Side-chain edits to a minibinder against a Paramecium autophagy-related protein

The target is an autophagy-related protein from Paramecium, with this sequence: MFQTKTKQKSFRELHTVQERQAIFKDKISHYPDMIPVILEKHPKSKIQHLNKQLYFLPQNIDIYFRMIQFRDTIKSTLQISSKQSLYFHIGNQVLPEDIKLADIYEKKKDSEDGFLYITFSDLEVFGFNSN

The starting minibinder is: EEEETEKEEEERKRRRRRNFRRFMKLFQKLMNIILNAEKKGRKKFSPEERKEVKKYLKEMLKLYKKYNGDDDDDSNSMEFFIRFFYNAFKKYIQ

Predicted structure:
Amino acid sequence: MFQTKTKQKSFRELHTVQERQAIFKDKISHYPDMIPVILEKHPKSKIQHLNKQLYFLPQNIDIYFRMIQFRDTIKSTLQISSKQSLYFHIGNQVLPEDIKLADIYEKKKDSEDGFLYITFSDLEVFGFNSN
Amino acid sequence: EEEETEKEEEERKRRRRRNFRRFMKLFQKLMNIILNAEKKGRKKFSPEERKEVKKYLKEMLKLYKKYNGDDDDDSNSMEFFIRFFYNAFKKYIQ
Repeated sequence: MFQTKTKQKSFRELHTVQERQAIFKDKISHYPDMIPVILEKHPKSKIQHLNKQLYFLPQNIDIYFRMIQFRDTIKSTLQISSKQSLYFHIGNQVLPEDIKLADIYEKKKDSEDGFLYITFSDLEVFGFNSN
Repeated sequence: EEEETEKEEEERKRRRRRNFRRFMKLFQKLMNIILNAEKKGRKKFSPEERKEVKKYLKEMLKLYKKYNGDDDDDSNSMEFFIRFFYNAFKKYIQ
């Protein structure tokens, strides 16, 4: 059983660029009209990590896939208190609760592999250069 | 008979893809019911909406059960969307 959050390998550490591109191509053909998201705990956060990194979210139901609903679902999945703060980042920028994932995908997807990388944390601001 | 194993696996993969697509269509219908209730200012589902939600959710759960707790992308996505739906619409079901 892995307990230390700082030792979970990221999706980019687990896979080369070529492997990630192959995964993207395979999965997007299986999940048309969905947003491919890599969701990971920030290494410095004390919150437990998710068992899975890759998620597919529907892009054509924008009103219901705001960060508020997404956050509540993640809290439920992690079985953490509703009072626990949870923030999402793309690179070093925190995402507001009222942002729709579909609106940000085309602007923020990784140019090399096509995935949208989102980091979650109990801290609002982290300094890292993943942009 | 030995080739049946490979052929059976490909057929299983095709069925799982069809099941997932059907699941997502049902999920879309459920989310549209919530949208319609919100647009009309309702605090609870109408009797007709409640009947539809029960029907679609029951079918979604049946599709999810076919994955029997498998740890793959389809099963994980279905679990996420079931949880998302419950969290998004608790106030409409009492």

Every structure and binding effect described here is a computer prediction, not a measurement.

The first variant changes the binder's Gln28 to Ile, in helix 1, where the glutamine rests against the target's Ile61. In silico it performs about the same as the starting design, which remains the reference, the design each new variant is built on and compared with. Isoleucine lies against the same residue, and making this contact more hydrophobic seems to add little by itself.

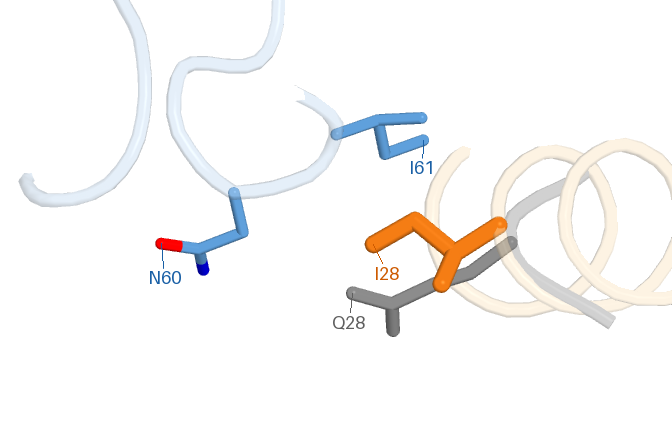
Gln28 to Ile near the target's Asn60 and Ile61, with the old side chain in gray, the new one in orange and target residues in blue. Only one of the repeated predictions is pictured each time, with dashes for its possible hydrogen bonds; only those that persist from model to model count as bonds in the text.

Next come Arg17 to Lys in helix 1 and Asp73 to Glu in helix 3. The arginine touches the target's His30, while the aspartate touches Tyr31 and forms a salt bridge with Lys27. The pair is computed to be unfavorable. Lys17 still reaches His30, and Glu73 keeps the bridge but moves from Tyr31 toward Leu54 and Phe56. Both charges survive, so side-chain shape may matter, though neither edit can be singled out.

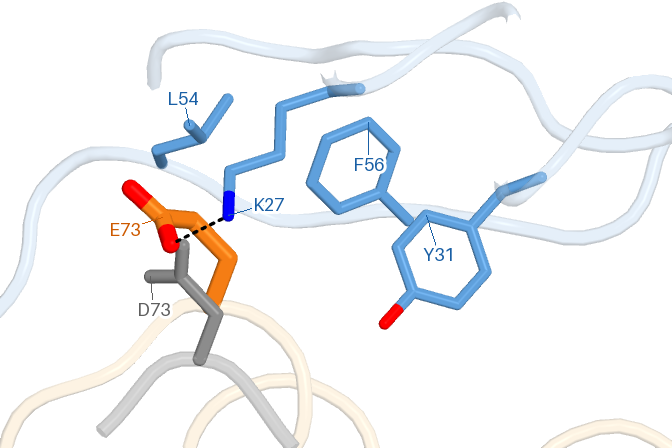
Asp73 to Glu, with the target's Lys27, Tyr31, Leu54 and Phe56.

Gln28 to Ile is now combined with Ser77 to Thr and Ala88 to Asn, both in helix 3. Gln28 contacts the target's Ile61, Ser77 only grazes Phe56, and Ala88 has no lasting partner. This variant outperforms in silico and becomes the reference, carrying all three edits forward. Ile28 stays on Ile61. Thr77 packs against Phe56 and hydrogen-bonds to its backbone, while Asn88 hydrogen-bonds to Thr73 and the backbone of Gln69. Since Ile28 alone was neutral, the new anchors on helix 3 are the likelier source of the gain.

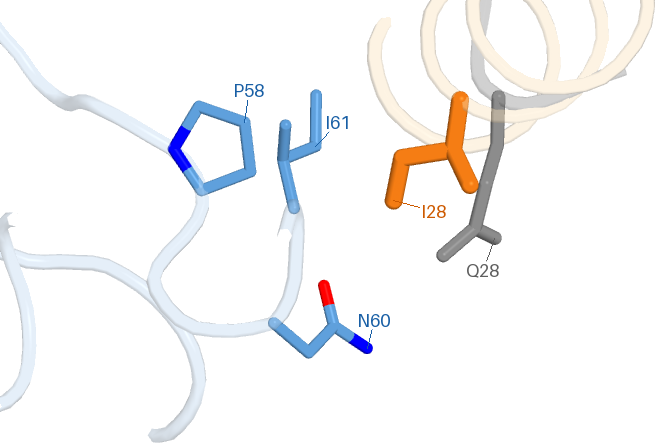
Gln28 to Ile, with the target's Pro58, Asn60 and Ile61.

Phe81 to Leu alters a helix 3 residue that sits against the target's Leu57, Pro58 and Phe65. The computed effect is neutral, and the reference keeps phenylalanine. Leucine holds on to Pro58 and Phe65, while the binder's neighboring Phe80 picks up Leu57. That sharing may be why a smaller hydrophobic residue suffices here.

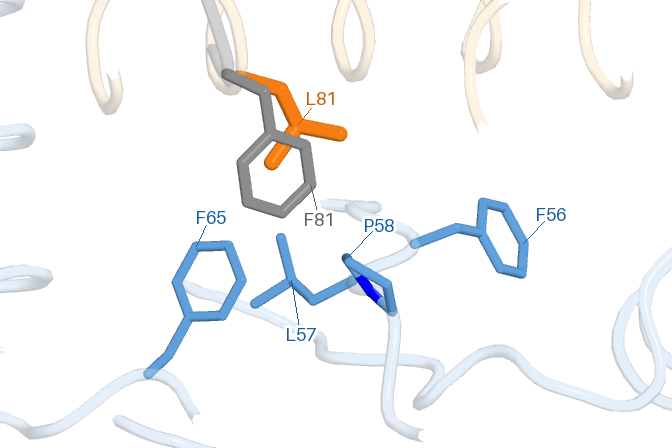
Phe81 to Leu, with the target's Phe56, Leu57, Pro58 and Phe65.

Asn76 to Asp replaces a helix 3 amide that touches the target's Lys52 and Tyr55 and hydrogen-bonds to the backbone of Leu54. It underperforms in silico. Aspartate retains only the Lys52 contact. It cannot donate a hydrogen bond as the amide can, and it probably pays a price for placing a charge against the target's strand.

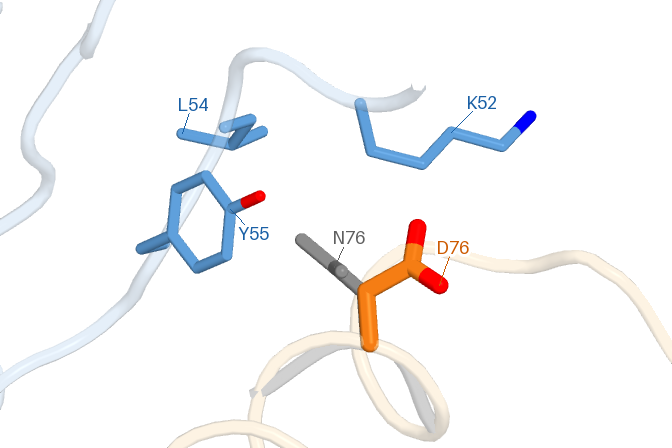
Asn76 to Asp, with the target's Lys52, Leu54 and Tyr55.

In the reference, the binder's Arg17 hydrogen-bonds to the target's His30 and lies along both His30 and Tyr31. Changing Arg17 to Asn is computed to be unfavorable. Asparagine makes no persistent contact with the target, most likely because it is too short to reach those rings.

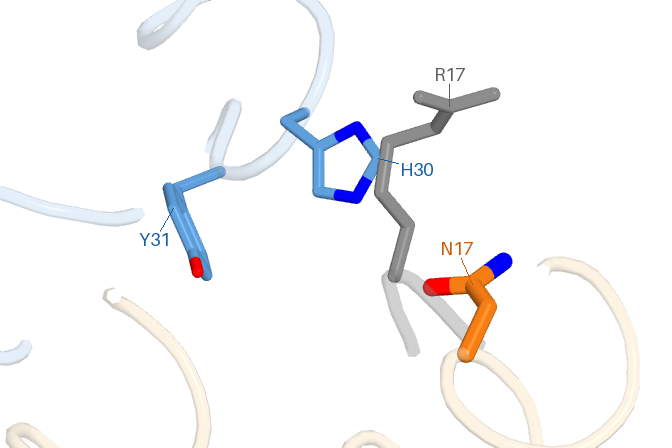
Arg17 to Asn, with the target's His30 and Tyr31.

Asp74 to Glu lengthens a helix 3 acid that forms a salt bridge with the target's Lys27 and a hydrogen bond with Tyr31. The variant outperforms in silico, so Glu74 enters the reference. Glutamate keeps the same partners, and elsewhere the binder's Phe20 gains contact with Met34 and its Glu38 forms a salt bridge with Arg66. The extra reach may let the binder settle more comfortably, although the local contacts alone do not explain the gain.

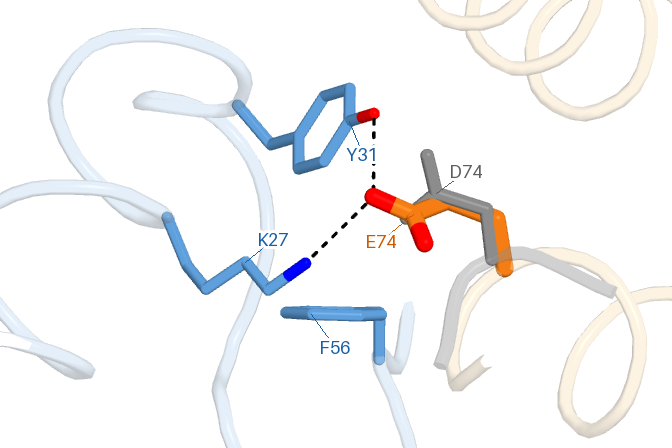
Asp74 to Glu, with the target's Lys27, Tyr31 and Phe56.

The following variant pairs Ile28 to His with Glu74 to Trp. The isoleucine packs against the target's Pro58 and Ile61, and the glutamate bonds to Lys27 and Tyr31. This is computed to be strongly unfavorable. His28 merely brushes the target. Trp74 lies against Tyr31 and Phe56 but makes neither the salt bridge nor the hydrogen bond. Aromatic bulk may be a poor substitute for those bonds, though the looser packing at position 28 could contribute too.

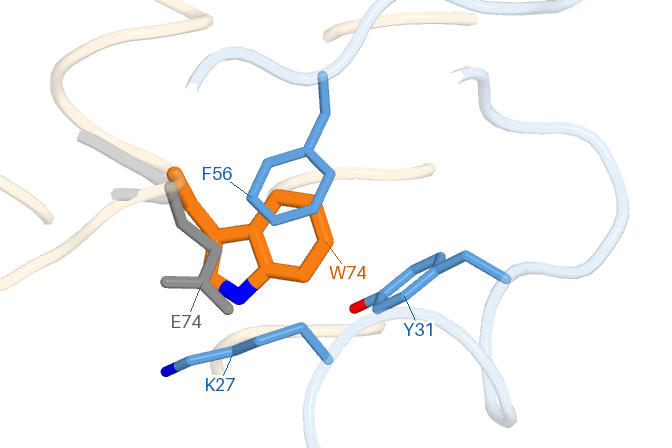
Glu74 to Trp, with the target's Lys27, Tyr31 and Phe56.

Asn68 to Lys falls in a binder loop, at a residue with no regular target contact. The prediction is essentially unchanged, and the edit is not kept. Lysine finds no partner either, which suggests that its charge is too far from the interface to matter.

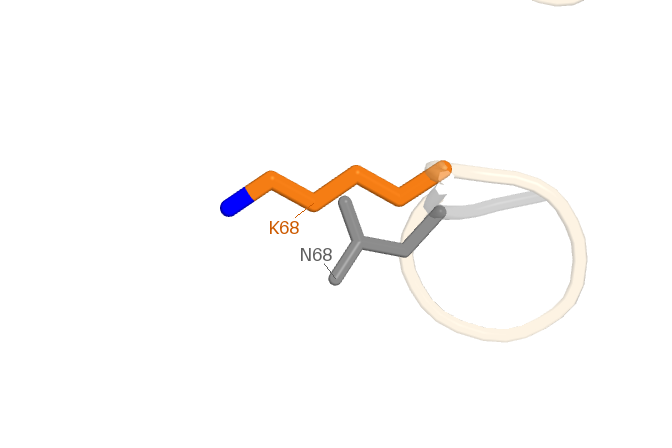
Asn68 to Lys, with no target residue close enough to be drawn.

Leu35 to Asn in helix 1 comes together with Glu79 to Gln in helix 3. The leucine rests on the target's Tyr64, while the glutamate is off the interface. The combination is computed to be favorable, and both edits join the reference. Asn35 hydrogen-bonds to Arg66, which the binder's Met31 now also touches, while its Phe81 loses Pro58 and Phe65. An amide oxygen suits an arginine neighbor, making Asn35 a plausible cause. Gln79 still touches nothing, but an effect of removing its charge cannot be excluded.

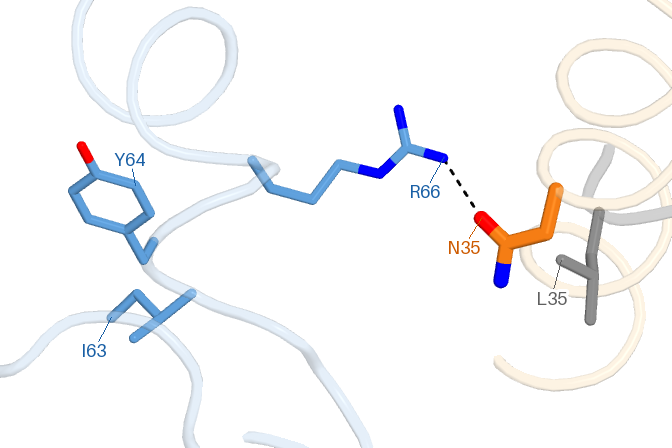
Leu35 to Asn, with the target's Ile63, Tyr64 and Arg66.

Another variant combines Arg17 to Gln, Ser75 to Val and Phe81 to Leu. Arg17 engages the target's His30 and Tyr31, Ser75 in helix 3 has no steady partner, and Phe81 now rests only on Leu57. Together they underperform in silico. Gln17 touches both rings but lacks the hydrogen bond, Val75 stays off the target, and Leu81 hardly reaches it. The binder's Glu38 and Asp73 also lose salt bridges, to Arg66 and Lys27 respectively, so several small losses may be adding up.

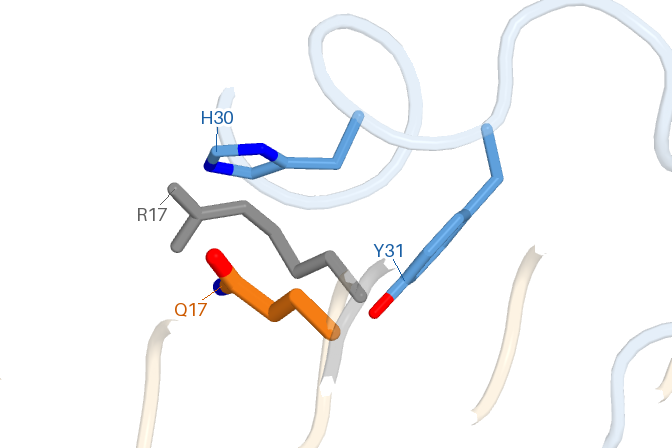
Arg17 to Gln, with the target's His30 and Tyr31.

Asp73 to Gln neutralizes a binder residue that touches the target's Leu54 and forms salt bridges with Lys27 and Lys52. The variant underperforms by a wide margin in silico. Glutamine packs against Leu54 and Phe56 but bridges to neither lysine. With no other edit involved, this points to a real preference for negative charge between those lysines, though the added length may also hurt.

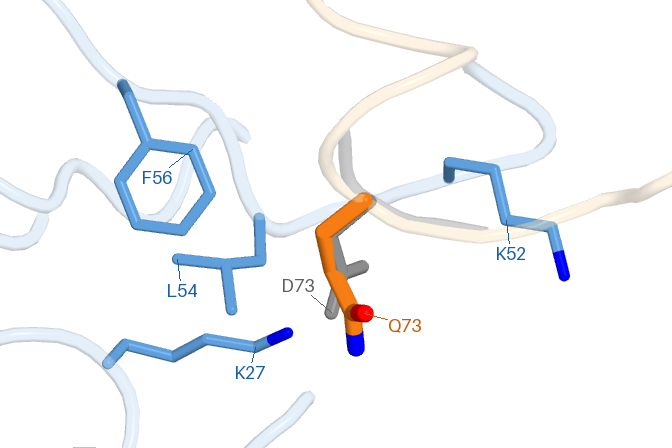
Asp73 to Gln, with the target's Lys27, Lys52, Leu54 and Phe56.

The binder's Phe80, in helix 3, nestles among the target's Tyr55, Phe70, Thr73 and Ile74. Phe80 to Leu is computed to be unfavorable. Leucine keeps Tyr55 and Phe70 but falls short of Thr73 and Ile74, and the binder's Asn76 loses its hold on Tyr55. This hydrophobic pocket apparently needs the larger ring to fill it.

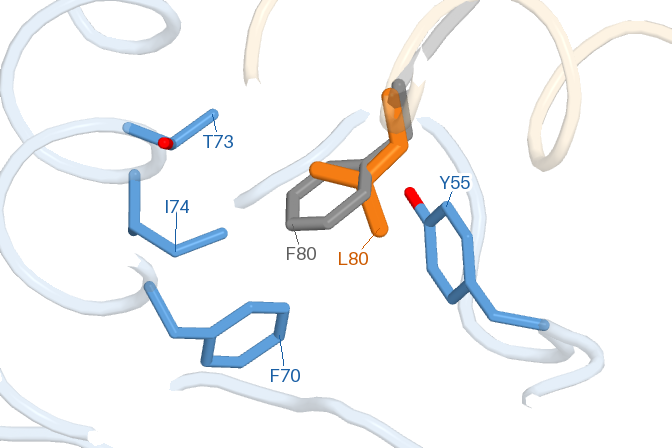
Phe80 to Leu, with the target's Tyr55, Phe70, Thr73 and Ile74.

Arg14 to Lys, at a helix 1 position with no steady contact, is tried alongside Phe81 to Leu, where the ring touches the target's Leu57. In silico, the pair underperforms. Lys14 remains off the target, Leu81 only skims Phe56, Leu57 and Phe65, and the binder's Asn35 loses its bond to Arg66. Leucine was tolerated in an earlier reference, so either it fits the present arrangement less well or Lys14 has an indirect cost.

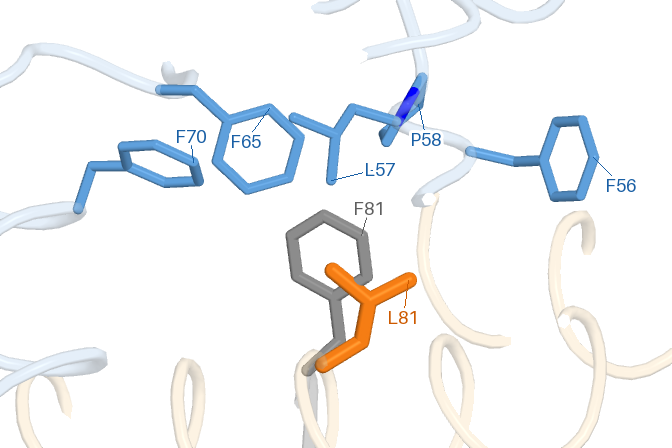
Phe81 to Leu, with the target's Phe56, Leu57, Pro58, Phe65 and Phe70.

Asn88 to Ser shortens the binder side chain that hydrogen-bonds to the target's Thr73 and the backbone of Gln69. The computed effect is unfavorable. Serine makes only glancing contact with Gln69, and the binder's Met31 and Asn35 both let go of Arg66. A small hydroxyl seems unable to span the distance the amide covers, which supports a role for Asn88 in the earlier gain.

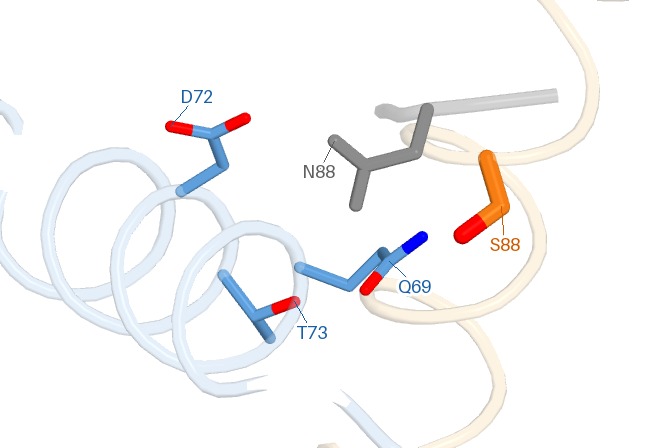
Asn88 to Ser, with the target's Gln69, Asp72 and Thr73.

Phe20 to Leu, Ser75 to Val and Asn76 to Ala are then made together. Phe20, in helix 1, packs against the target's Tyr31, Met34 and Phe56. Ser75 has no regular contact, and Asn76 touches Lys52 and hydrogen-bonds to Tyr55. The variant is computed to be about level with the reference, which stays as it is. Leu20 covers the same patch, Val75 touches nothing, and Ala76 keeps only Lys52. Unless the other edits compensate, the hydrogen bond at position 76 is dispensable, and aspartate's earlier penalty more likely came from its charge.

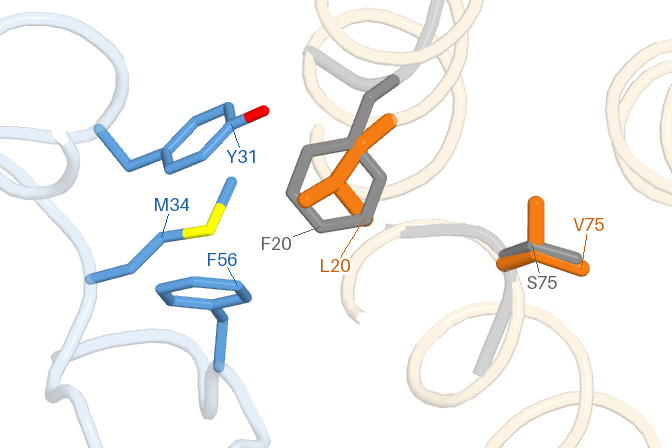
Phe20 to Leu and Ser75 to Val, with the target's Tyr31, Met34 and Phe56.

Arg17 to Gln returns with Asp72 to Ala in the loop and Phe89 to Tyr in helix 3. Arg17 contacts the target's His30 and Tyr31, Asp72 grazes Lys52, and Phe89 leans on Gln69. This set is computed to be unfavorable. Gln17 preserves arginine's contacts this time, hydrogen bond included, and Tyr89 adds a hydrogen bond to Arg66. Ala72 leaves the target, and the binder's Asn76 loses its bond to Tyr55. The contacts do not clearly account for the result, though removing the charges at 17 and 72 might.

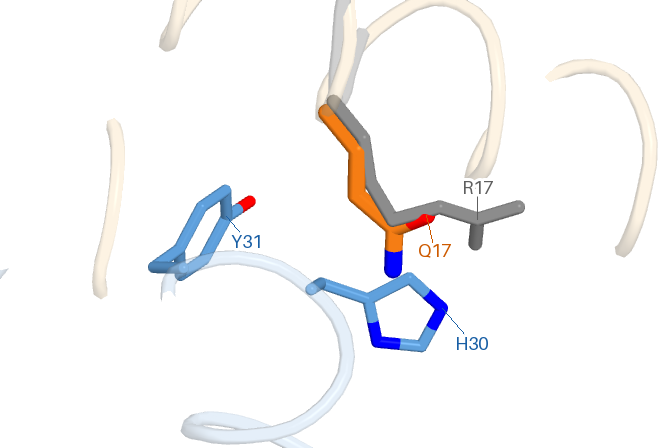
Arg17 to Gln, with the target's His30 and Tyr31.

Phe20 to Leu and Asp72 to Ala are also tried with Arg83 to Val. Phe20 covers the target's Tyr31, Met34 and Phe56, and Asp72 lightly touches Lys52. Arg83, in helix 3, stretches along Thr73, Ser76 and Thr77, hydrogen-bonding to Thr77. The variant underperforms heavily in silico. Leu20 keeps its partners, Ala72 has none, and Val83 reaches only Thr73. Losing arginine's long polar reach is the leading suspect, but Ala72 appears only in variants that underperform and may share the blame.

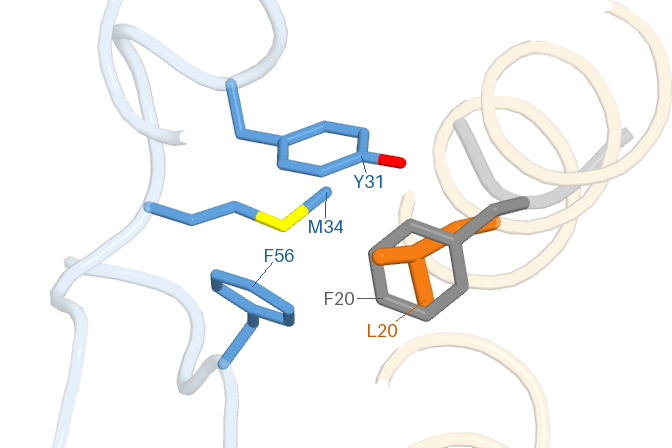
Phe20 to Leu, with the target's Tyr31, Met34 and Phe56.

The best design overall carries Gln28 to Ile, Leu35 to Asn, Asp74 to Glu, Ser77 to Thr, Glu79 to Gln and Ala88 to Asn. It far outperforms the starting design in silico, and its interface is predicted with confidence. Its sequence is: EEEETEKEEEERKRRRRRNFRRFMKLFIKLMNIINNAEKKGRKKFSPEERKEVKKYLKEMLKLYKKYNGDDDDESNTMQFFIRFFYNNFKKYIQ

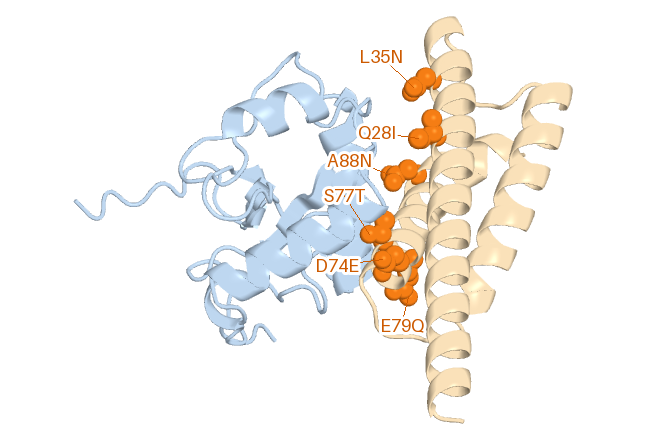
The final complex, with the target in pale blue, the binder in pale orange and side chains that differ from the start as orange spheres.

Against this target, the predictions favor a binder with a hydrophobic center and well-placed polar groups around it. Binder position 80 wants a large aromatic ring in the pocket formed by the target's Tyr55, Phe70, Thr73 and Ile74, with the binder's Phe84 packing alongside. Positions 20 and 81 are hydrophobic too and accept leucine in some settings, though it never brings a predicted gain.

Around the target's Lys27, Tyr31 and Lys52, the predictions favor acids: aspartate at binder position 73 and glutamate at 74. They also favor side chains long enough to reach their partners, namely the binder's Arg17 at His30, its Asn88 at Gln69 and Thr73, and probably its Arg83 at Thr77. The binder's Thr77 against the Phe56 backbone and Asn35 beside Arg66 look useful, although each arrived with other edits. The changes to avoid are neutralizing position 73, putting aspartate at 76, shrinking 17, 80 or 88, and probably also shortening 83 or trading the acid at 74 for a bulky ring.